Scientist: The target is cytochrome c from Thiomonas: MTLLKSLSLTVAGVLFTVGMAQAAPSAAISAKFGVCFACHGVDGHAILPTYPNLAGQNKDYLVQTLREFRDGKRPNDVMGPMAKPLSNNDIDEVAMYFADIKPGKK

The starting nanobody, numbered sequentially along its chain, is: QVQLQESGGGLVQPGGSLRLSCIASGRTSSIFLIGWFRQVPGKERTFVSGINFLLDITYYVNSVKGRFTISRDRAKNTVYLQMNSLKPEDTAVYYCAALLFDEPKFYWGQGTQVTVSS

Folding the sequences together gives this model.
Amino acid sequence: MTLLKSLSLTVAGVLFTVGMAQAAPSAAISAKFGVCFACHGVDGHAILPTYPNLAGQNKDYLVQTLREFRDGKRPNDVMGPMAKPLSNNDIDEVAMYFADIKPGKK
Amino acid sequence: QVQLQESGGGLVQPGGSLRLSCIASGRTSSIFLIGWFRQVPGKERTFVSGINFLLDITYYVNSVKGRFTISRDRAKNTVYLQMNSLKPEDTAVYYCAALLFDEPKFYWGQGTQVTVSS
Repeated sequence: MTLLKSLSLTVAGVLFTVGMAQAAPSAAISAKFGVCFACHGVDGHAILPTYPNLAGQNKDYLVQTLREFRDGKRPNDVMGPMAKPLSNNDIDEVAMYFADIKPGKK
Repeated sequence: QVQLQESGGGLVQPGGSLRLSCIASGRTSSIFLIGWFRQVPGKERTFVSGINFLLDITYYVNSVKGRFTISRDRAKNTVYLQMNSLKPEDTAVYYCAALLFDEPKFYWGQGTQVTVSS
């Protein structure tokens, strides 16, 4: 029985493109903005129907609205006190975070 | 429908500690979040720390991280704020506030004064 001439194929490296799961927020984002997720969700989908979803809203609108809450120009019994500690840079960062989330159906 | 009562404020030297308590009564089973806020004279109330009752996740603003610890005692309907390494900039009236599942408004306590002074 001498017909076994099959070369052992070293398998050429097949690059598996592993589909990435939805990325978690960075440690820096979570440390600064974790409290926002208590009501708005880490994915920008509000945890209660009385709070707005933020996923995919326009960044400039989120920036303007957060500044208005913080500065008292848009009175709100909840978002006013919550926005108060935010710097202008904080507002830009969190607005970008939520605006970059795809508005989800699923 | 929810009442909150703070206690534990006082005068303390820099580097000292205080423990604030927030006792909730009324519709306490509807609370999903209790937070601590502080108000400096001439400014509005600002968020300091909170605890999510659904997930038992705690939140802190950066200026108090590592110094303040929020916790709760379910049996006593009480939330605590342990404040360590206190600084003069922590001087404020501290309020606890509750958010309920069915109302998008804070229920506020009366406040307790914390003064950090050498």

All structures and binding effects here come from computation rather than measurement.

The first candidate changes the binder's asparagine 52 to aspartate in CDR2 and phenylalanine 101 to leucine in CDR3. Asn52 grazes the target's Ala38, and Phe101 rests against its Leu48. Would these substitutions help or hurt?

Colleague: They are predicted to help, so this becomes the incumbent. Asp52 has no stable contact, Leu101 only brushes Leu48, and the binder's Phe32 moves from the target's Leu48 to Ile47. That shift might improve the fit, but neither substitution can be credited alone.

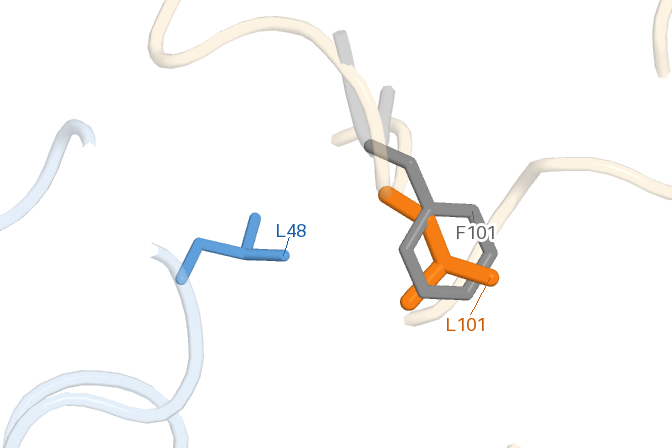
Phenylalanine 101 to leucine beside Leu48, with the old side chain gray, the new one orange and the target blue. The close-ups each come from a single predicted structure, whose polar contacts are dashed; only those that persist from model to model count as bonds in the text.

Scientist: Take tyrosine 59 to leucine in CDR2, with leucine 99 to alanine in CDR3. Tyr59 lies against the target's helical Gly34, Val35 and Ala38, while Leu99 skims its Cys39, Tyr51 and Val78. How does affinity change?

Colleague: The prediction is a steep drop, with no reliable binding arrangement. Small residues such as glycine and alanine leave a flat patch that a ring covers well. Branched leucine may suit it poorly, though trimming Leu99 could also matter.

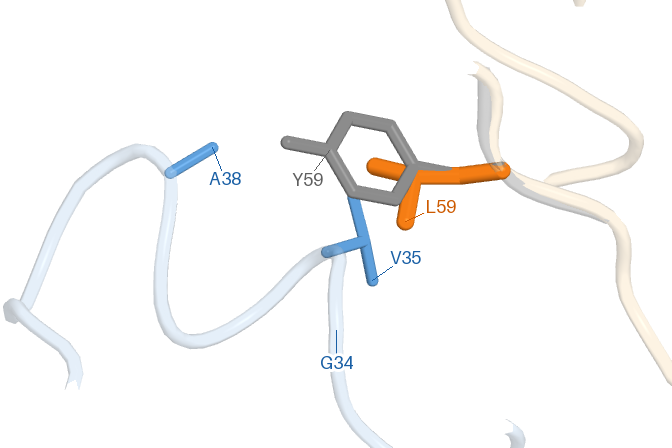
Tyrosine 59 to leucine, overlaid on the incumbent's pose near the target's Gly34, Val35 and Ala38.

Scientist: In CDR3, Lys105 lightly touches the target's Asp77 and Val78. How does the lysine 105 to phenylalanine variant bind compared with the incumbent?

Colleague: More weakly, as modelled. The ring makes the same faint contacts, while the binder's Phe32 loses the target's Tyr51 and its Phe47 loses Pro85. Removing a positive charge near Asp77 may contribute, although lysine forms no salt bridge there.

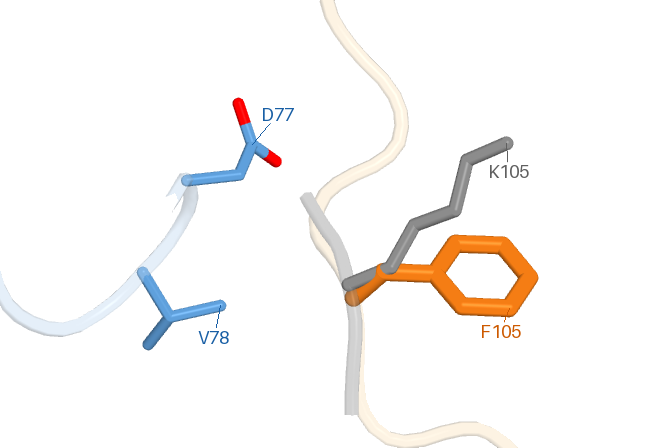
Lysine 105 to phenylalanine beside the target's Asp77 and Val78.

Scientist: Describe the change in predicted affinity from tyrosine 59 to arginine with leucine 101 to phenylalanine. Tyr59 covers the target's Gly34, Val35 and Ala38, and Leu101 brushes its Leu48.

Colleague: It falls sharply, and the binder cannot be placed with confidence. The starting design accommodates Phe101, so suspicion falls on arginine, which brings a charge to a nonpolar patch.

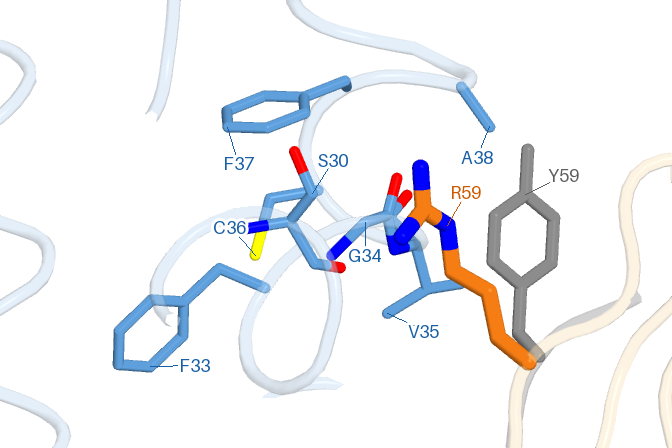
Tyrosine 59 to arginine, overlaid on the incumbent's pose near the target's Phe33, Gly34, Val35 and Ala38.

Scientist: Would tyrosine 59 to glutamine, with lysine 105 to arginine, help or hurt? The old residues cover the target's Gly34 patch and graze its Asp77 and Val78, respectively.

Colleague: Hurt badly, by prediction, and no dependable complex emerges. Arginine keeps the charge at 105, so replacing a broad ring with a flexible, polar glutamine seems the likelier cause.

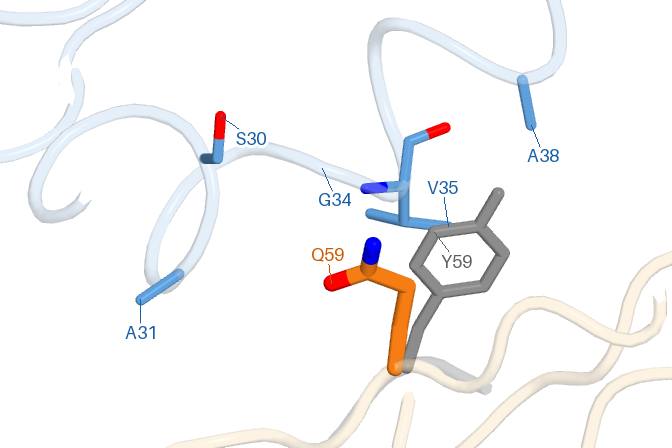
Tyrosine 59 to glutamine, overlaid on the incumbent's pose near the target's Gly34, Val35 and Ala38.

Scientist: How does affinity respond to tyrosine 59 to leucine with leucine 101 to tyrosine? Tyr59 sits on the target's Gly34 helix, and Leu101 just reaches its Leu48.

Colleague: It is expected to drop greatly, with the binding position uncertain. Leu59 gives this result with different partners, which points toward the missing Tyr59 and says little about Tyr101.

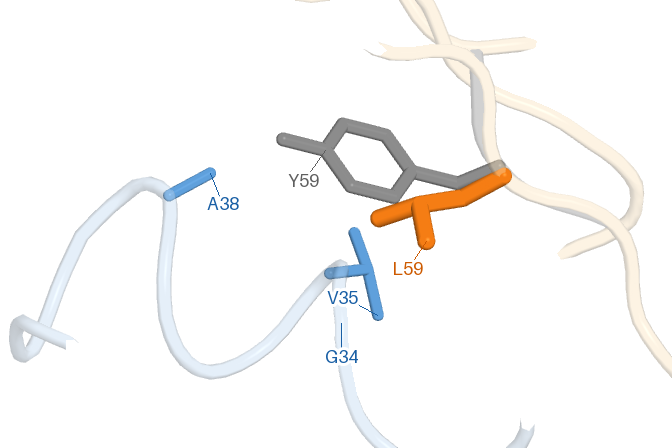
Tyrosine 59 to leucine, superimposed on the incumbent's pose beside the target's Gly34, Val35 and Ala38.

Scientist: Consider tyrosine 59 to phenylalanine, on that same target patch, with lysine 105 to tyrosine, at the edge of the target's Asp77 and Val78. How does this variant compare with the incumbent?

Colleague: It is predicted to bind far more weakly and has no trustworthy placement. Phenylalanine lacks only the hydroxyl, so that group may matter. But Tyr59 shows no hydrogen bond to the target, and a ring at 105 is already unfavorable by itself, so the cause stays open.

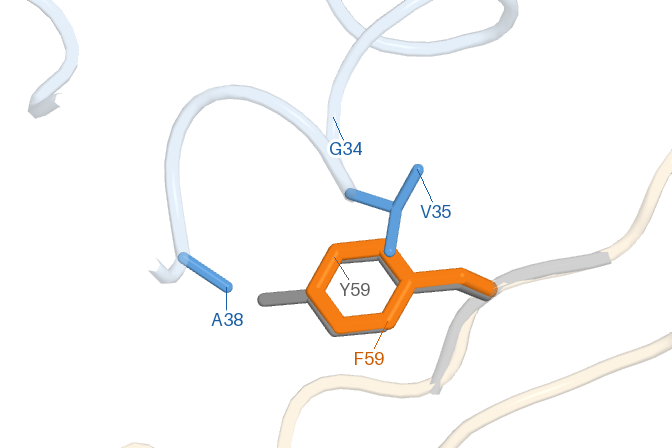
Tyrosine 59 to phenylalanine, overlaid on the incumbent's pose near the target's Gly34, Val35 and Ala38.

Scientist: What happens to predicted affinity with tyrosine 59 to leucine and proline 104 to tyrosine? Tyr59 covers the target's Gly34 patch, and Pro104 in CDR3 nestles against its loop residues Thr50 and Tyr51.

Colleague: It falls a long way, again without a credible complex. Leu59 could account for that, so the effect of a bulky residue at 104 remains unknown.

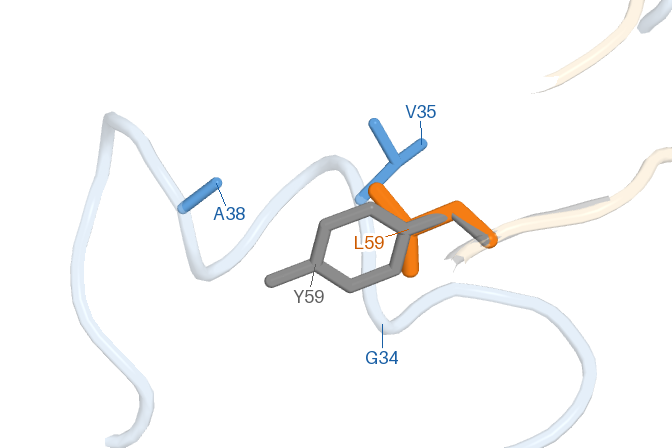
Tyrosine 59 to leucine, laid onto the incumbent's pose by the target's Gly34, Val35 and Ala38.

Scientist: Would phenylalanine 32 to histidine in CDR1, with leucine 101 to aspartate, help or hurt? Phe32 contacts the target's Cys39, Ile47 and Tyr51, and Leu101 brushes its Leu48.

Colleague: Help, according to the predictions, and both carry forward. His32 keeps those contacts and adds hydrogen bonds to Tyr51 and the backbone of Ala38, while Asp101 only grazes Leu48. A ring that both packs and hydrogen bonds plausibly suits this partly polar spot, though its share of the gain is not isolated.

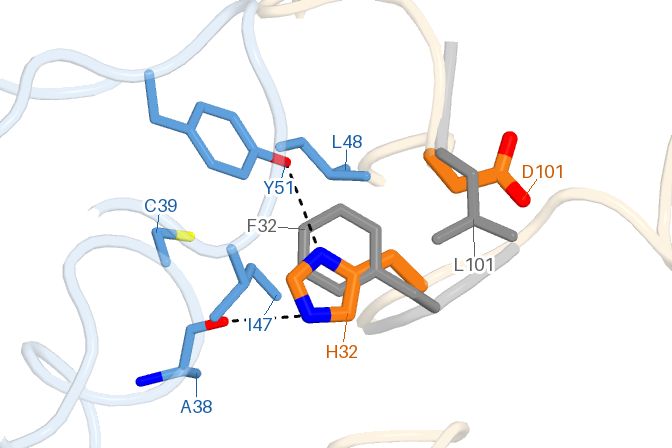
Phenylalanine 32 to histidine and leucine 101 to aspartate, with the target's Ala38, Cys39, Ile47, Leu48 and Tyr51.

Scientist: Ser29 in CDR1 has no lasting contact with the target. How does serine 29 to aspartate change affinity?

Colleague: The modelled affinity is about the same, so the incumbent stays. Asp29 also finds no partner, which probably makes its charge unimportant. The binder's His32 loses the target's Cys39 at no evident cost.

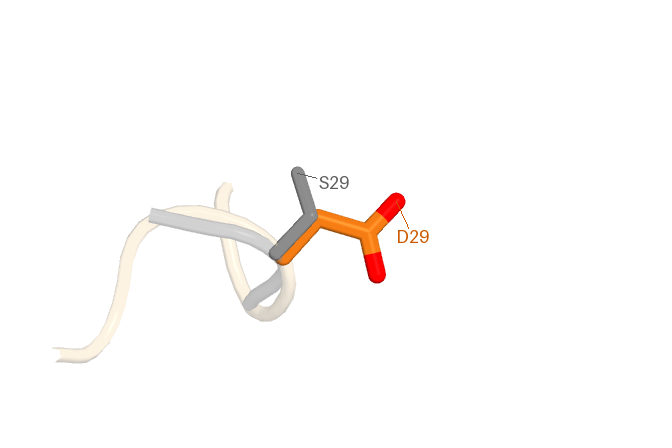
Serine 29 to aspartate, with no target residue close enough to draw.

Scientist: How does the tyrosine 59 to alanine variant compare, with that as its only substitution at the target's Gly34, Val35 and Ala38?

Colleague: Its predicted binding is much weaker. Ala59 still meets Gly34 and Val35 but no longer reaches Ala38. The binder's Asp52 picks up Ala38 and its Glu44 settles against the target's Lys84, while its Trp108 loses Pro81. This isolates Tyr59 as important, probably because a methyl group cannot replace its broad face.

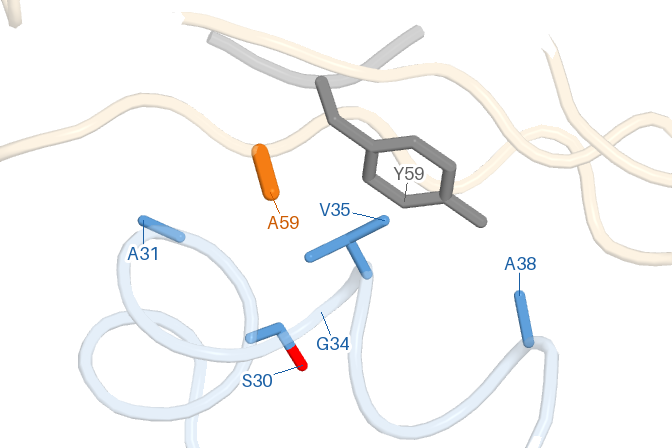
Tyrosine 59 to alanine, with the target's Gly34, Val35 and Ala38.

Scientist: Leu33 in CDR1 makes only glancing contact with the target's Ala38. Describe the change in predicted affinity from leucine 33 to phenylalanine.

Colleague: It rises, giving a new incumbent. Phe33 presses on both Val35 and Ala38, apparently filling space that leucine leaves open. The binder's Leu99 and Asp101 also settle against the target's Val78 and Leu48, respectively. His32 gives up Cys39 and its hydrogen bond to Ala38, so the added packing seems to outweigh those losses.

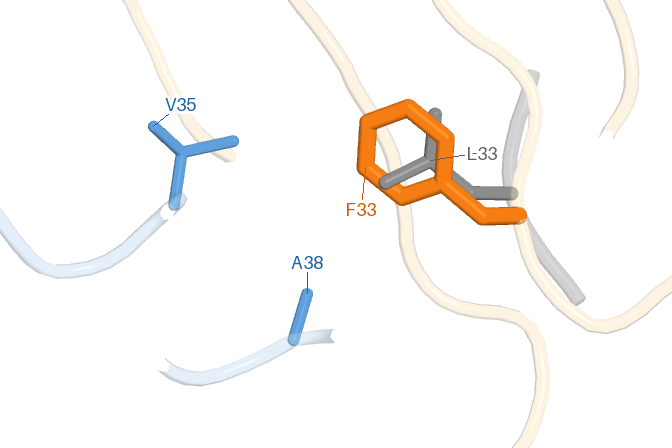
Leucine 33 to phenylalanine against the target's Val35 and Ala38.

Scientist: Phe106 in CDR3 rests on the target's helical Val78 and Met82. Would phenylalanine 106 to alanine help or hurt?

Colleague: It is predicted to hurt greatly. Ala106 scarcely reaches Val78, loses Met82, and the binder shifts. Its Phe47 leaves the target's Pro85, and its Pro104 leaves Tyr51. The ring probably acts as a hydrophobic anchor that holds other contacts in place.

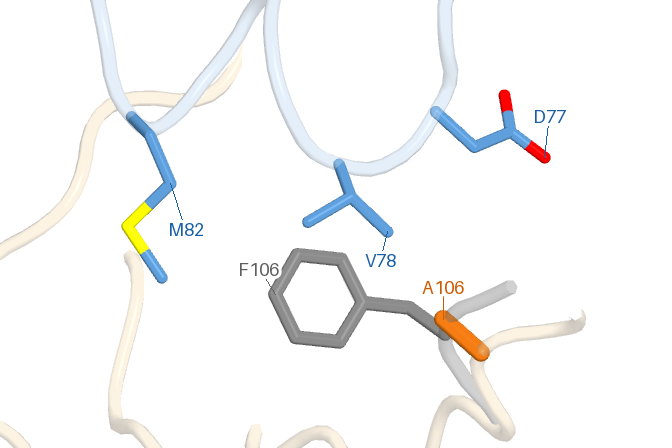
Phenylalanine 106 to alanine, with the target's Asp77, Val78 and Met82.

Scientist: How does affinity change with serine 29 to phenylalanine and glutamate 103 to glutamine? Ser29 has no steady partner, and Glu103 in CDR3 skims the target's Tyr51.

Colleague: It is expected to stay about level, and neither is kept. Phe29 finds nothing to hold, and Gln103 skims Tyr51 as before. Both positions seem too peripheral for these changes to count.

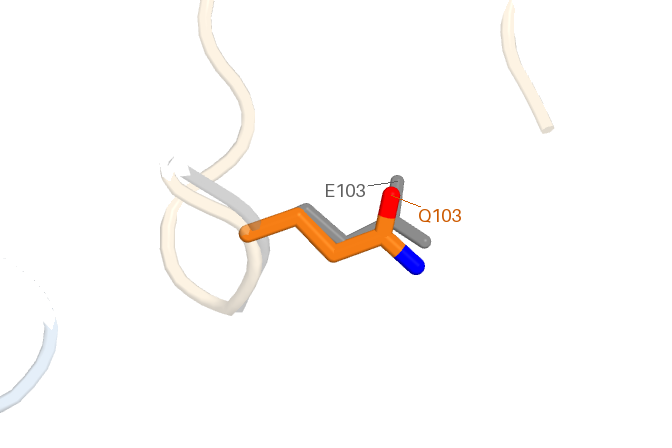
Glutamate 103 to glutamine, with no target residue near enough to show.

Scientist: Pro104 lies against the target's Thr50 and Tyr51. How does the proline 104 to serine variant bind compared with the incumbent?

Colleague: About equally in the prediction, so proline stays. Serine keeps both contacts, suggesting that a small residue can serve here without proline's rigidity.

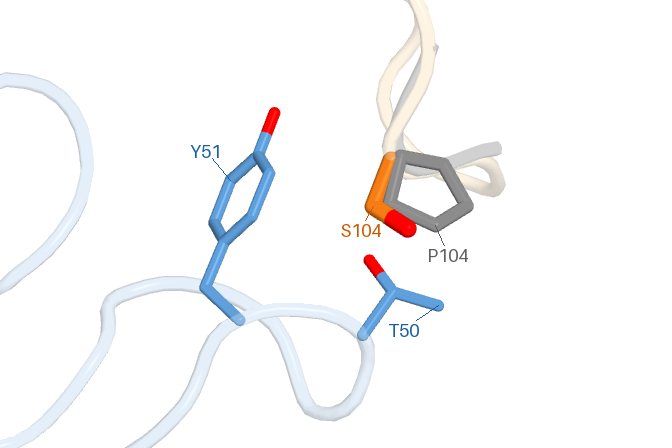
Proline 104 to serine beside the target's Thr50 and Tyr51.

Scientist: What does predicted affinity do with isoleucine 57 to alanine in CDR2 and glutamate 103 to glutamine? Ile57 has no stable target contact, and Glu103 grazes the target's Tyr51.

Colleague: It holds roughly steady, and the incumbent remains. Ala57 stays clear of the target, while Gln103 brushes Thr50 and Tyr51. Neither the bulk at 57 nor the charge at 103 appears necessary.

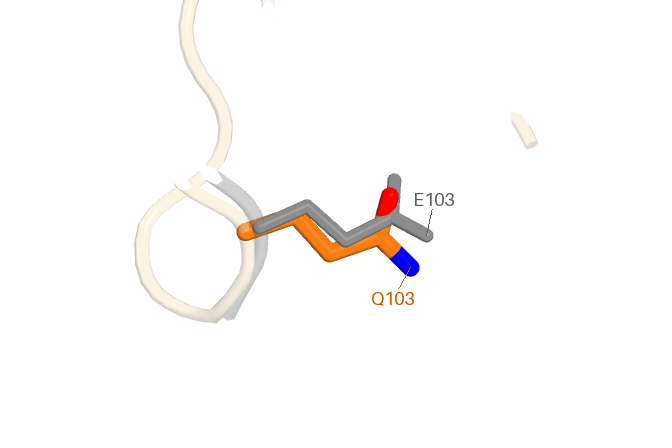
Glutamate 103 to glutamine, with no target residue within drawing range.

Scientist: Would tyrosine 59 to serine with aspartate 101 to alanine help or hurt? Tyr59 covers the target's Gly34, Val35 and Ala38, and Asp101 leans on its Leu48.

Colleague: Hurt severely, as computed. Ser59 touches Val35 and hydrogen bonds to its backbone but loses Gly34 and Ala38, and Ala101 hardly reaches Leu48. The binder's Asp52 gains Ala38, while its Trp108 loses a hydrogen bond to the target's Asp77. The new bond probably cannot repay the lost ring, though Ala101 may contribute.

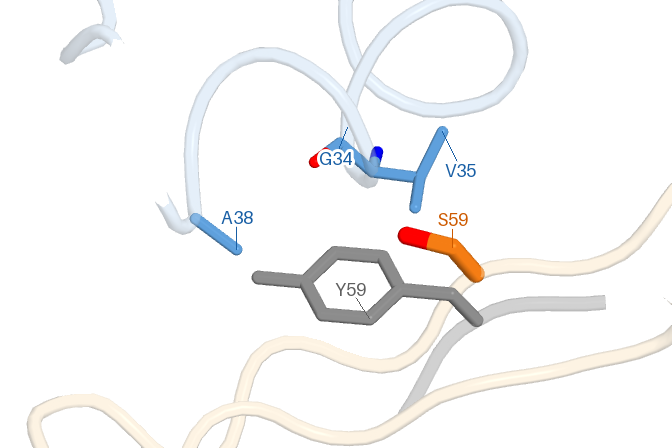
Tyrosine 59 to serine, with the target's Gly34, Val35 and Ala38.

Scientist: Which design comes out best overall?

Colleague: The one carrying His32, Phe33, Asp52 and Asp101. It has a confidently modelled interface and is predicted to bind far better than the start: QVQLQESGGGLVQPGGSLRLSCIASGRTSSIHFIGWFRQVPGKERTFVSGIDFLLDITYYVNSVKGRFTISRDRAKNTVYLQMNSLKPEDTAVYYCAALLDDEPKFYWGQGTQVTVSS

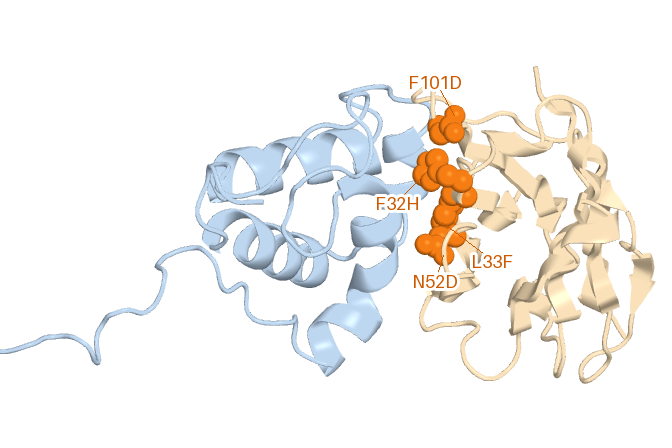
The final complex, with the target pale blue, the binder pale orange and side chains that differ from the start as orange spheres.

Scientist: What does this target want from a binder?

Colleague: The predictions favor aromatic rings on its nonpolar helical surfaces: Tyr59 over the target's Gly34, Val35 and Ala38, Phe33 on Val35 and Ala38, and Phe106 on Val78 and Met82. They also favor a design with the polar ring of His32, which rests on the target's Ile47 and hydrogen bonds to Tyr51.

The binder's framework supplies much of the rest, though no candidate varies it. Its Phe37, Phe47 and Trp108 gather around the target's Pro81 and Met82, Glu44 forms a salt bridge with the target's Lys84, and Lys65 hydrogen bonds to the backbone of Ala31.

Binder positions 29, 57 and 103 appear tolerant, and 104 accepts proline or serine. The predictions argue against replacing Tyr59, shrinking Phe106 or putting an aromatic ring in place of Lys105.